The target is a SnoaL-like domain-containing protein from Gammaproteobacteria. The site spans helices, strands and loops, and mixes hydrophobic patches with charged side chains. The binder is an antibody Fv.

Target sequence: MDDLPTLIRRLTDLEAIRDLVRRYAHYVWQGQALNAVDLFAVDGLMDMGPDGVIKGRQNLRAIYAEKVGGDLLLHPFVHNHVIDYGPDDCGDVVEAAGTCYLDLRCVRDGQSLMGSGYYQDVYVREQGVWKFRSRKLNMCYLAKPVDGWL

Starting design: VH: EVQLVESGAEVKKPGASVKVSCKASGYTTTIPAIHWVRQAPGQRLEWMGWILSLWGWTKYSQKFQDRVTITRDTSASTAYMELSSLRSEDTAIYYCARIRQSYIERGGNLYLYYEAYWGQGTLVTVSS VL: QSALTQPASVSGSPGQSITISCTGTSSEVFGDTDLSWFQQHPGKAPKLMLYDDSNRPSGVSSRFSGSKSGNTASLTISGLQAEDEADYYCSSEPGPLELVFGGGTKLTVL

This is the structural model for those sequences.
């Protein structure tokens, strides 16, 4: 049986987690990649698939500070965000998981590209704030519009 | 599995440039992140730089940053390392390598691991 | 320029255990990095033996073990065999997207 404070906590946590992935996409869209990095926990990580894993907020900041905000144009659209929040019947929830689907419009090497993929996320509550503990990008396709999707 | 195949040996004169290719196989759509490492005869391994394939982000060692350019062609699953203004001390074997941290979710836990694959090496000889 | 120092050579007899050291210039920076070890036989590309200080990739013998404390990491080979004769390099990531190799250690099996 859920009492009202527990339901409010659950709804508030779910909304914070949804806002986390939306703000990441927002910061990337705006060329504010360092603000996107601040959404990671101190020991958080980003798995870029074939490009490997970047461990730690400081390492992410170093890479993003050097590489983002220049000529790279990324317009991610996030949607169909599935969150596994719980357990529902136990104390404070401090970790959650989710899948966040992604469509992407970008320019890479002077080429306009379109793609789709998804993030496999783990979220953690760090000092009262929900953060990415980990985020894995699975780019399912990324191609020129003229080339189609297969 | 993953294989990295480099272009053949080259002989160059001082002042020239060399461009070594590294073709990756075993991937579905793009090349992985690629490190470039060289080894002069009887000397230590020396990291030159790498490229993250998705966005073409590069990082070069301070020693080579003025002379090295690392690129990739995602449609050809190939990375390239170009070293300019060659000197005799640039005579070395040039390796491409995939060194990748990854993780697997198993039983609700995240396990971090490494993969490391090396090309066969490309001998570049710089002589007058 | 390497910030990682290794002995130039080390030797042992079959069946012995030997240790190869790898020393960084700063225990603060060295303690925060992940350390890897590579084995290289003559004329061949390096092979990863250990990563993240002490983890073995699949297919690497349990005779190879590693540790790191302060500004020193160690590769230990127990039950030394003739095929272990090779050059051994430690490697660290002092910053993101950067890789540094030690000077290498030639292991001779007598």
């Amino acid at each position: 049986m859920d009492d009202l404070p527990t339901l409010i906590r659950r709804l508030t946590d779910l909304e914070a987690i949804r806002d986390l992935v939306r703000r990441y996409a927002h910061y990337v869209w705006q060329g504010q990649a360092l603000n996107a990095v601040d959404l990671f926990a101190v020991d958080g990580l980003m798995d870029m698939g074939p490009d490997g894993v970047i461990k730690g907020r400081q390492n992410l900041r170093a890479i993003y500070a050097e590489k983002v905000g220049g000529d790279l144009l990324l317009h991610p659209f996030v949607h169909n965000h599935v969150i596994d929040y719980g357990p529902d019947d136990c104390g404070d929830v401090v970790e959650a998981a989710g899948t966040c689907y992604l469509d992407l419009r970008c320019v890479r090497d002077g080429q306009s590209l379109m793609g789709s993929g998804y993030y496999q996320d783990v979220y953690v509550r760090e000092q009262g704030v929900w953060k990415f503990r980990s985020r894995k990008l699975n780019m399912c396709y990324l191609a020129k519009p003229v080339d189609g999707w297969l | 599995e993953v294989q990295l195949v480099e272009s053949g040996a080259e002989v160059k004169k001082p002042g020239a440039s060399v461009k070594v290719s590294c073709k990756a196989s075993g991937y579905t759509t793009t090349i992985p992140a690629i490190h470039w490492v060289r080894q002069a005869p009887g000397q230590r391994l020396e990291w030159m730089g790498w490229i993250l394939s998705l966005w073409g982000w590069t990082k070069y060692s301070q020693k080579f940053q003025d002379r090295v350019t690392i690129t990739r062609d995602t449609s050809a699953s190939t990375a390239y390392m170009e070293l300019s203004s060659l000197r005799s001390e640039d005579t070395a074997i040039y390796y491409c390598a995939r060194i990748r941290q990854s993780y697997i979710e198993r039983g609700g836990n995240l396990y971090l691991y490494y993969e490391a694959y090396w090309g066969q090496g490309t001998l570049v000889t710089v002589s007058s | 320029q390497s910030a990682l120092t290794q002995p130039a050579s080390v030797s042992g007899s079959p069946g012995q255990s030997i240790t190869i050291s790898c020393t960084g210039t700063s225990s603060e920076v060295f303690g925060d990095t992940d350390l890897s070890w590579f084995q290289q036989h003559p004329g061949k590309a390096p092979k990863l033996m250990l990563y993240d200080d002490s983890n073995r990739p699949s297919g690497v013998s349990s005779r190879f073990s590693g540790s790191k404390s302060g500004n020193t990491a160690s590769l230990t080979i127990s039950g030394l065999q003739a095929e272990d004769e090779a050059d051994y390099y430690c490697s660290s990531e002092p910053g993101p997207l950067e890789l540094v190799f030690g000077g290498g250690t030639k292991l001779t099996v007598l």

All structures and binding effects described here are computed predictions, not measurements. Binder residues carry the prefix H: (heavy chain) or L: (light chain) and are numbered sequentially along each chain; target residues have no prefix.

At the start, CDR-H1 meets the target at Pro50 and Asp51, while CDR-H2 reaches from Asp51 toward Leu72. CDR-H3 lies near Val53, and CDR-L3 rests on the helix bearing Ile63.

## Variant 1: H:W55E

Might H:W55E be expected to bind the target more poorly?

Result: Yes, far poorer binding is expected. H:Trp55, in CDR-H2, nestles against Leu72, Leu74, Leu104, Cys106, Arg108 and Leu142. With glutamate, no reliable bound arrangement emerges. Burying a charge among leucines probably costs more than nearby Arg108 could repay.

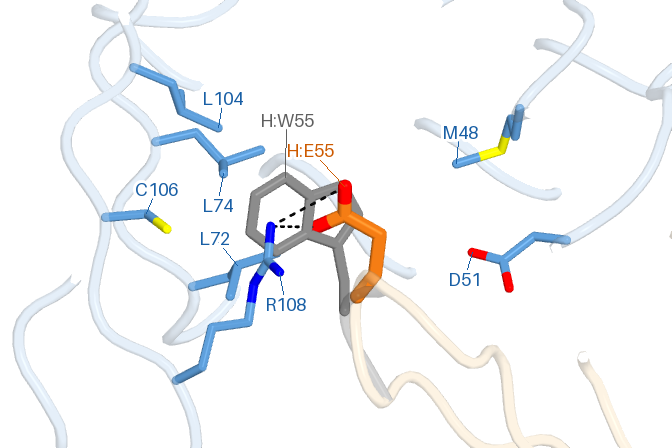
H:W55E near Leu72, Leu104 and Arg108, with the old side chain gray, the new one orange and target residues blue. Throughout, dashed lines are the polar contacts of just the one model drawn; only those that persist from model to model count as bonds in the text.

## Variant 2: H:L112K

How would you rate H:L112K as a change to binding?

Result: Harmful, the prediction says. H:Leu112, in CDR-H3, has no lasting contact with the target, but lysine brings a positive charge close to Lys55, which likely repels it. H:Pro32 also loses touch with Pro50.

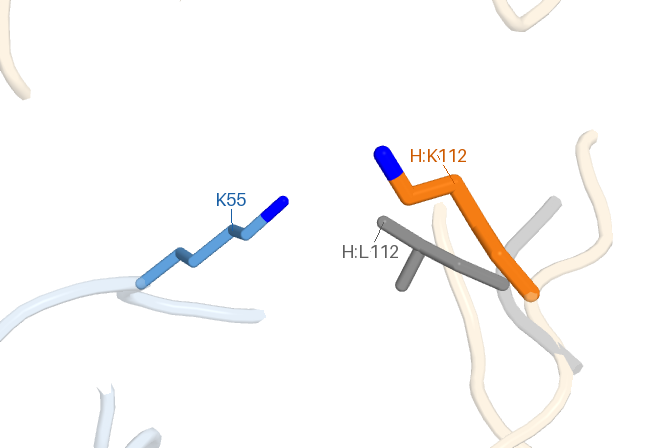
H:L112K beside the target's Lys55.

## Variant 3: H:W55F

Is binding diminished in the H:W55F variant?

Result: Yes, predicted binding is diminished. Phenylalanine keeps Leu72, Leu74 and Leu104 but gives up Cys106, Arg108 and Leu142, suggesting that one ring is too small for this patch. Elsewhere, H:Trp50 replaces L:Leu97 against Ile63, and H:Pro32 leaves Pro50.

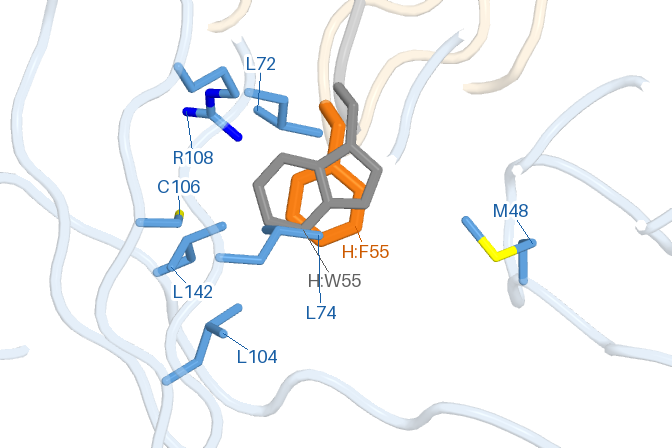
H:W55F among Leu72, Leu74, Leu104, Cys106, Arg108 and Leu142.

## Variant 4: H:W57F

After H:W57F, does the binder attach better than before?

Result: No, it is predicted to attach far less well. H:Trp57, in CDR-H2, lies against Ile63, Lys67, Val68 and Leu72, whereas the variant cannot be placed with confidence. Tryptophan's broad double ring may be needed to span the helix and the adjoining loop.

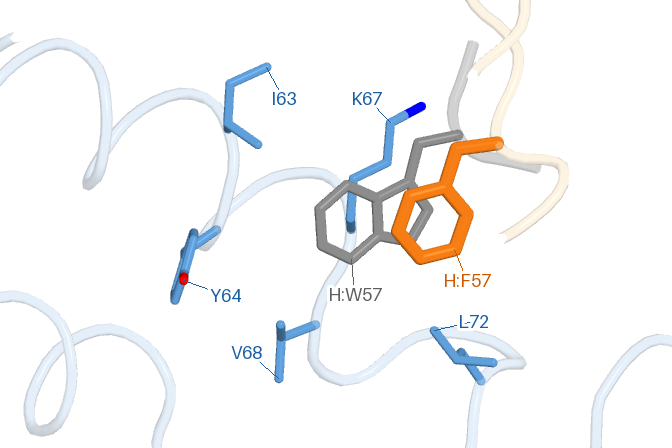
H:W57F with Ile63, Tyr64, Lys67, Val68 and Leu72.

## Variant 5: H:L54F

Is H:L54F an improvement over the best design so far?

Result: No, it is a large step backward in predicted binding. H:Leu54, in CDR-H2, hydrogen-bonds through its backbone to Asp51 and Arg108. The mutation leaves no convincing complex, perhaps because the loops of this design cannot fit the ring while keeping those bonds.

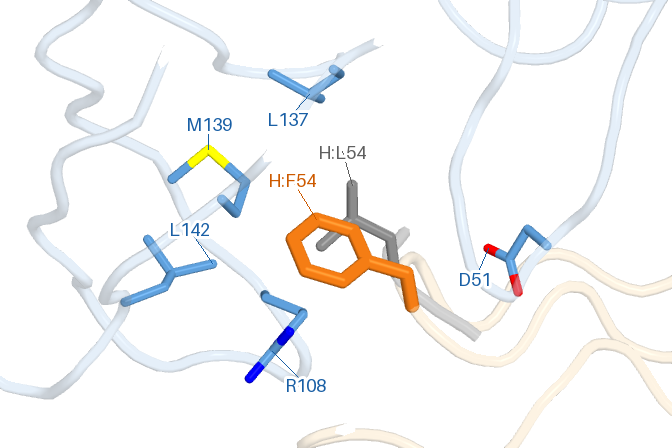
H:L54F near Asp51, Arg108, Met139 and Leu142.

## Variant 6: H:W55T

What is H:W55T likely to do to binding?

Result: It is expected to diminish it greatly. Tryptophan's contacts with the leucine-rich patch give way to an uncertain binding mode. Threonine, small and partly polar, presumably covers even less of that surface than phenylalanine does.

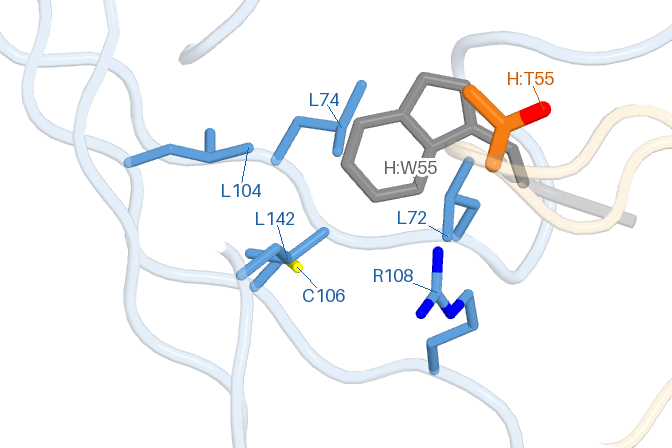
H:W55T facing Leu72, Leu74, Leu104 and Leu142.

## Variant 7: H:L52N

Might H:L52N be expected to weaken binding?

Result: Yes, much weaker binding is expected. H:Leu52, in CDR-H2, leans on Asp51, and with asparagine the binder finds no well-defined position. A polar group can look suitable beside an aspartate, but leucine's nonpolar bulk may be what supports this loop.

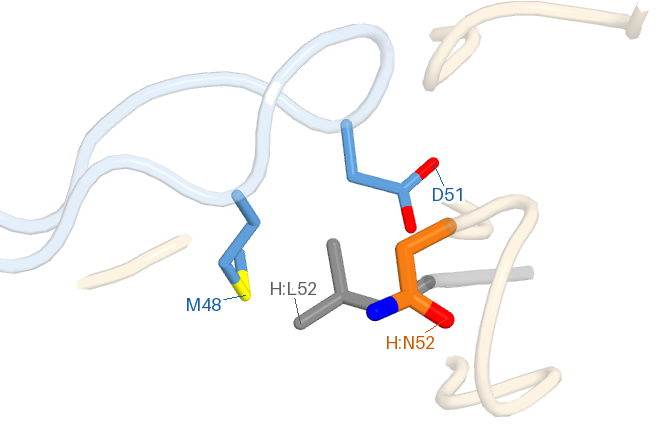
H:L52N next to Met48 and Asp51.

## Variant 8: H:P32G

How does H:P32G rate as a change to binding?

Result: Highly beneficial, by prediction. H:Pro32, in CDR-H1, presses on Pro50, while glycine only grazes Pro50 and Asp51. New contacts form elsewhere: H:Thr30 with Pro50, H:Trp50 with Ile63, and H:Trp57 with Met48. Removing the rigid proline ring plausibly lets the neighboring residues settle closer. This variant replaces the start as the best design so far.

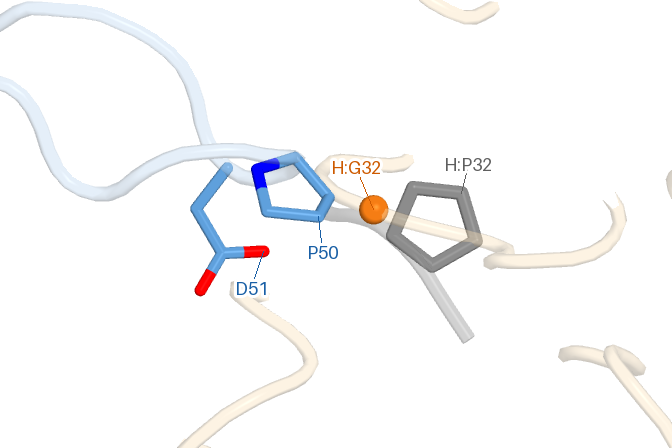
H:P32G beside Pro50 and Asp51.

## Variant 9: H:G32D

Is binding reduced in the H:G32D variant?

Result: Yes, computed binding falls sharply. Aspartate rests on Pro50, which glycine merely brushes. H:Leu52 gains Met48 and the H:Gly108 backbone bonds to Arg133, but H:Thr30 leaves Pro50, H:Trp57 leaves Met48, and H:Arg98 loses its hydrogen bond to the Pro50 backbone. Added bulk, or a negative charge near Asp51, may spoil the fit. Glycine stays.

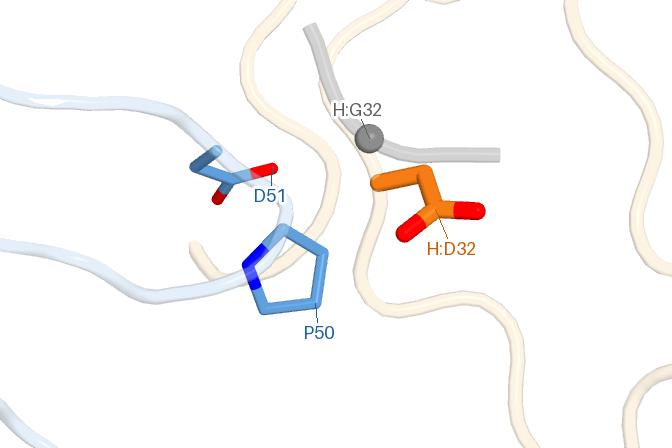
H:G32D beside Pro50 and Asp51.

## Variant 10: H:L112W

Can you say whether the binder attaches better after H:L112W?

Result: No, it is modelled to attach about as before. H:Leu112 now touches Lys55, and tryptophan adds Leu45 and Val53. The bond from H:Arg98 to the Pro50 backbone disappears, possibly offsetting the extra packing. Leucine is retained.

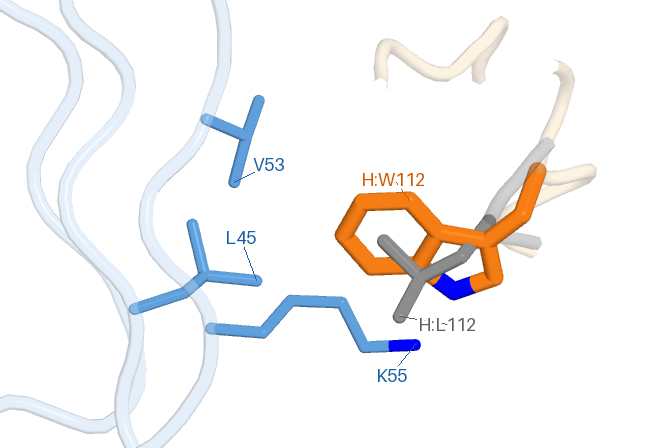
H:L112W with Leu45, Val53 and Lys55.

## Variant 11: H:S53K

Does H:S53K improve on the best design so far?

Result: No, it is a predicted step backward. Serine and lysine both bond to Asp51 through the CDR-H2 backbone. However, H:Arg100 loses a hydrogen bond to the Pro50 backbone, and the Met48 contact passes from H:Trp57 to H:Leu52. Lysine forms no salt bridge with Asp51, and its length may disturb nearby loops.

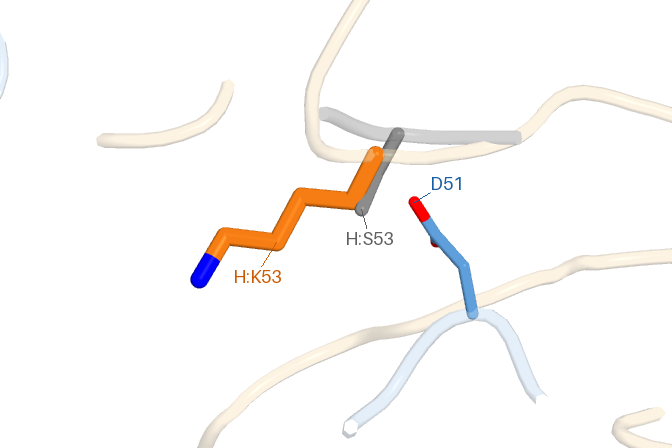
H:S53K next to Asp51.

## Variant 12: H:L54F

With H:Gly32 in place, what is H:L54F likely to do to binding?

Result: Likely nothing, according to the prediction. The backbone bonds to Asp51 and Arg108 persist, and the ring adds Met139 and Leu142. H:Leu52 gains Met48, and H:Gly108 and H:Leu110 reach Arg133, but H:Trp55 loses Leu72. The mutation is not kept. Only H:P32G separates this from variant 5, so a more flexible CDR-H1 may help accommodate the ring.

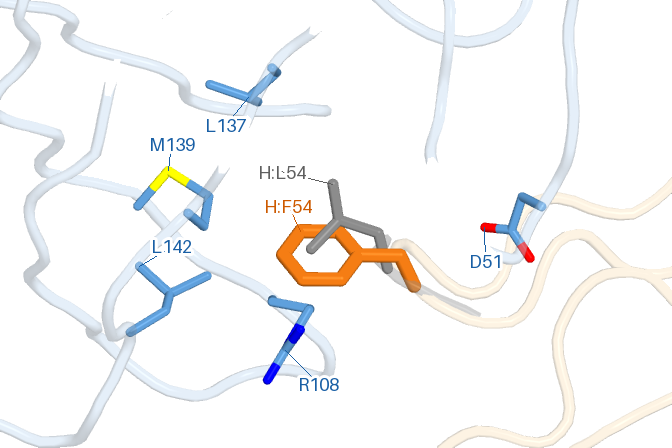
H:L54F with Asp51, Arg108, Leu137, Met139 and Leu142.

## Variant 13: H:A33L

Might the H:A33L variant be expected to bind more poorly?

Result: No, better binding is expected. Like alanine, leucine at this CDR-H1 position makes backbone hydrogen bonds to Pro50 and Asp51 and lies against Asp51, so its own contacts do not explain the gain. The effect may be indirect: H:Leu52 gains Met48 and L:Leu97 gains Ile54, although H:Trp57 leaves Met48 and H:Arg98 loses its bond to Pro50. This becomes the best design so far.

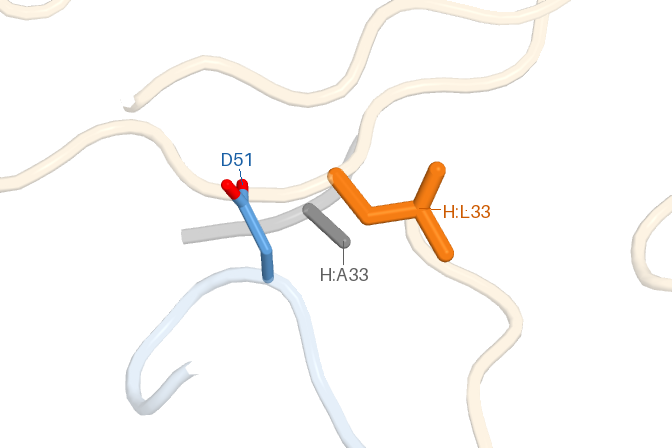
H:A33L beside Asp51.

## Variant 14: H:W55F

With H:Gly32 and H:Leu33 in place, how would you rate H:W55F?

Result: Harmful to predicted binding. Phenylalanine holds all four target leucines but loses Arg108. H:Leu54 gains Met139, while L:Leu97 parts from Ile54 and Ile63. Again, the smaller ring seems to fill the site less well, and tryptophan stays.

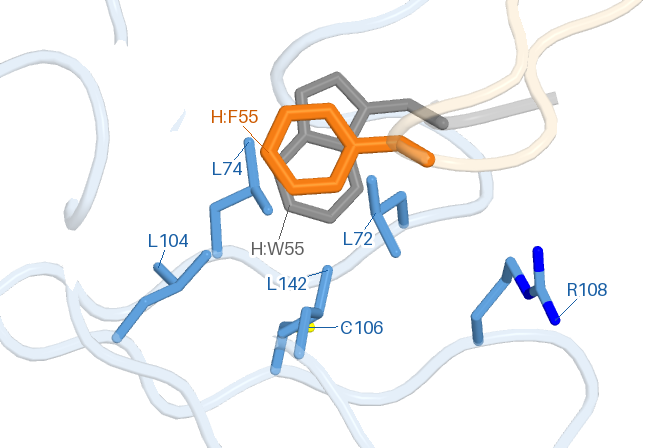
H:W55F among Leu72, Leu74, Leu104, Arg108 and Leu142.

## What the target wants

The best design overall is variant 13, which carries H:P32G and H:A33L. It is predicted to bind far better than the start, with a confidently modelled interface.

Final design: VH: EVQLVESGAEVKKPGASVKVSCKASGYTTTIGLIHWVRQAPGQRLEWMGWILSLWGWTKYSQKFQDRVTITRDTSASTAYMELSSLRSEDTAIYYCARIRQSYIERGGNLYLYYEAYWGQGTLVTVSS VL: QSALTQPASVSGSPGQSITISCTGTSSEVFGDTDLSWFQQHPGKAPKLMLYDDSNRPSGVSSRFSGSKSGNTASLTISGLQAEDEADYYCSSEPGPLELVFGGGTKLTVL

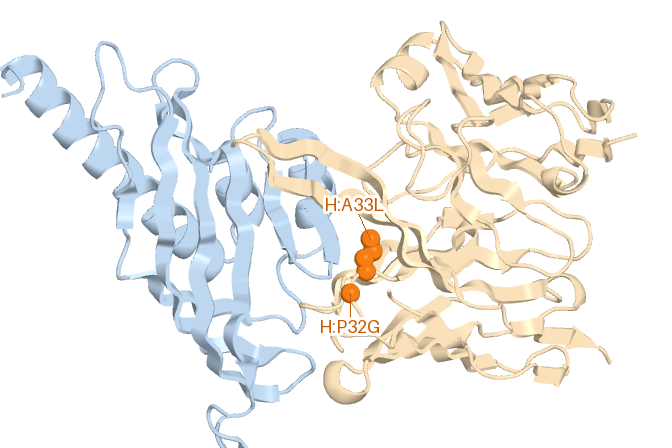
The final complex, with the target pale blue, the binder pale orange and the side chains changed from the start as orange spheres.

The predictions favor two large aromatic anchors: H:Trp55 on the leucine-rich patch and H:Trp57 against Ile63, Tyr64, Lys67 and Leu72. The target's Pro50 and Asp51 are held largely by backbone hydrogen bonds, with glycine preferred at H:32, leucine at H:33 and H:52, and a small serine at H:53. Supporting contacts, untested by mutation, include the salt bridge from H:Arg72 to Asp109, H:Tyr103 on Asp47 and Val53, and L:Pro96 and L:Leu97 on Ile63.

The predictions argue against shrinking either anchor, and against proline or aspartate at H:32, asparagine at H:52, and lysine at H:53 or H:112. Aromatic rings at H:54 and H:112 at best add contacts without improving predicted binding.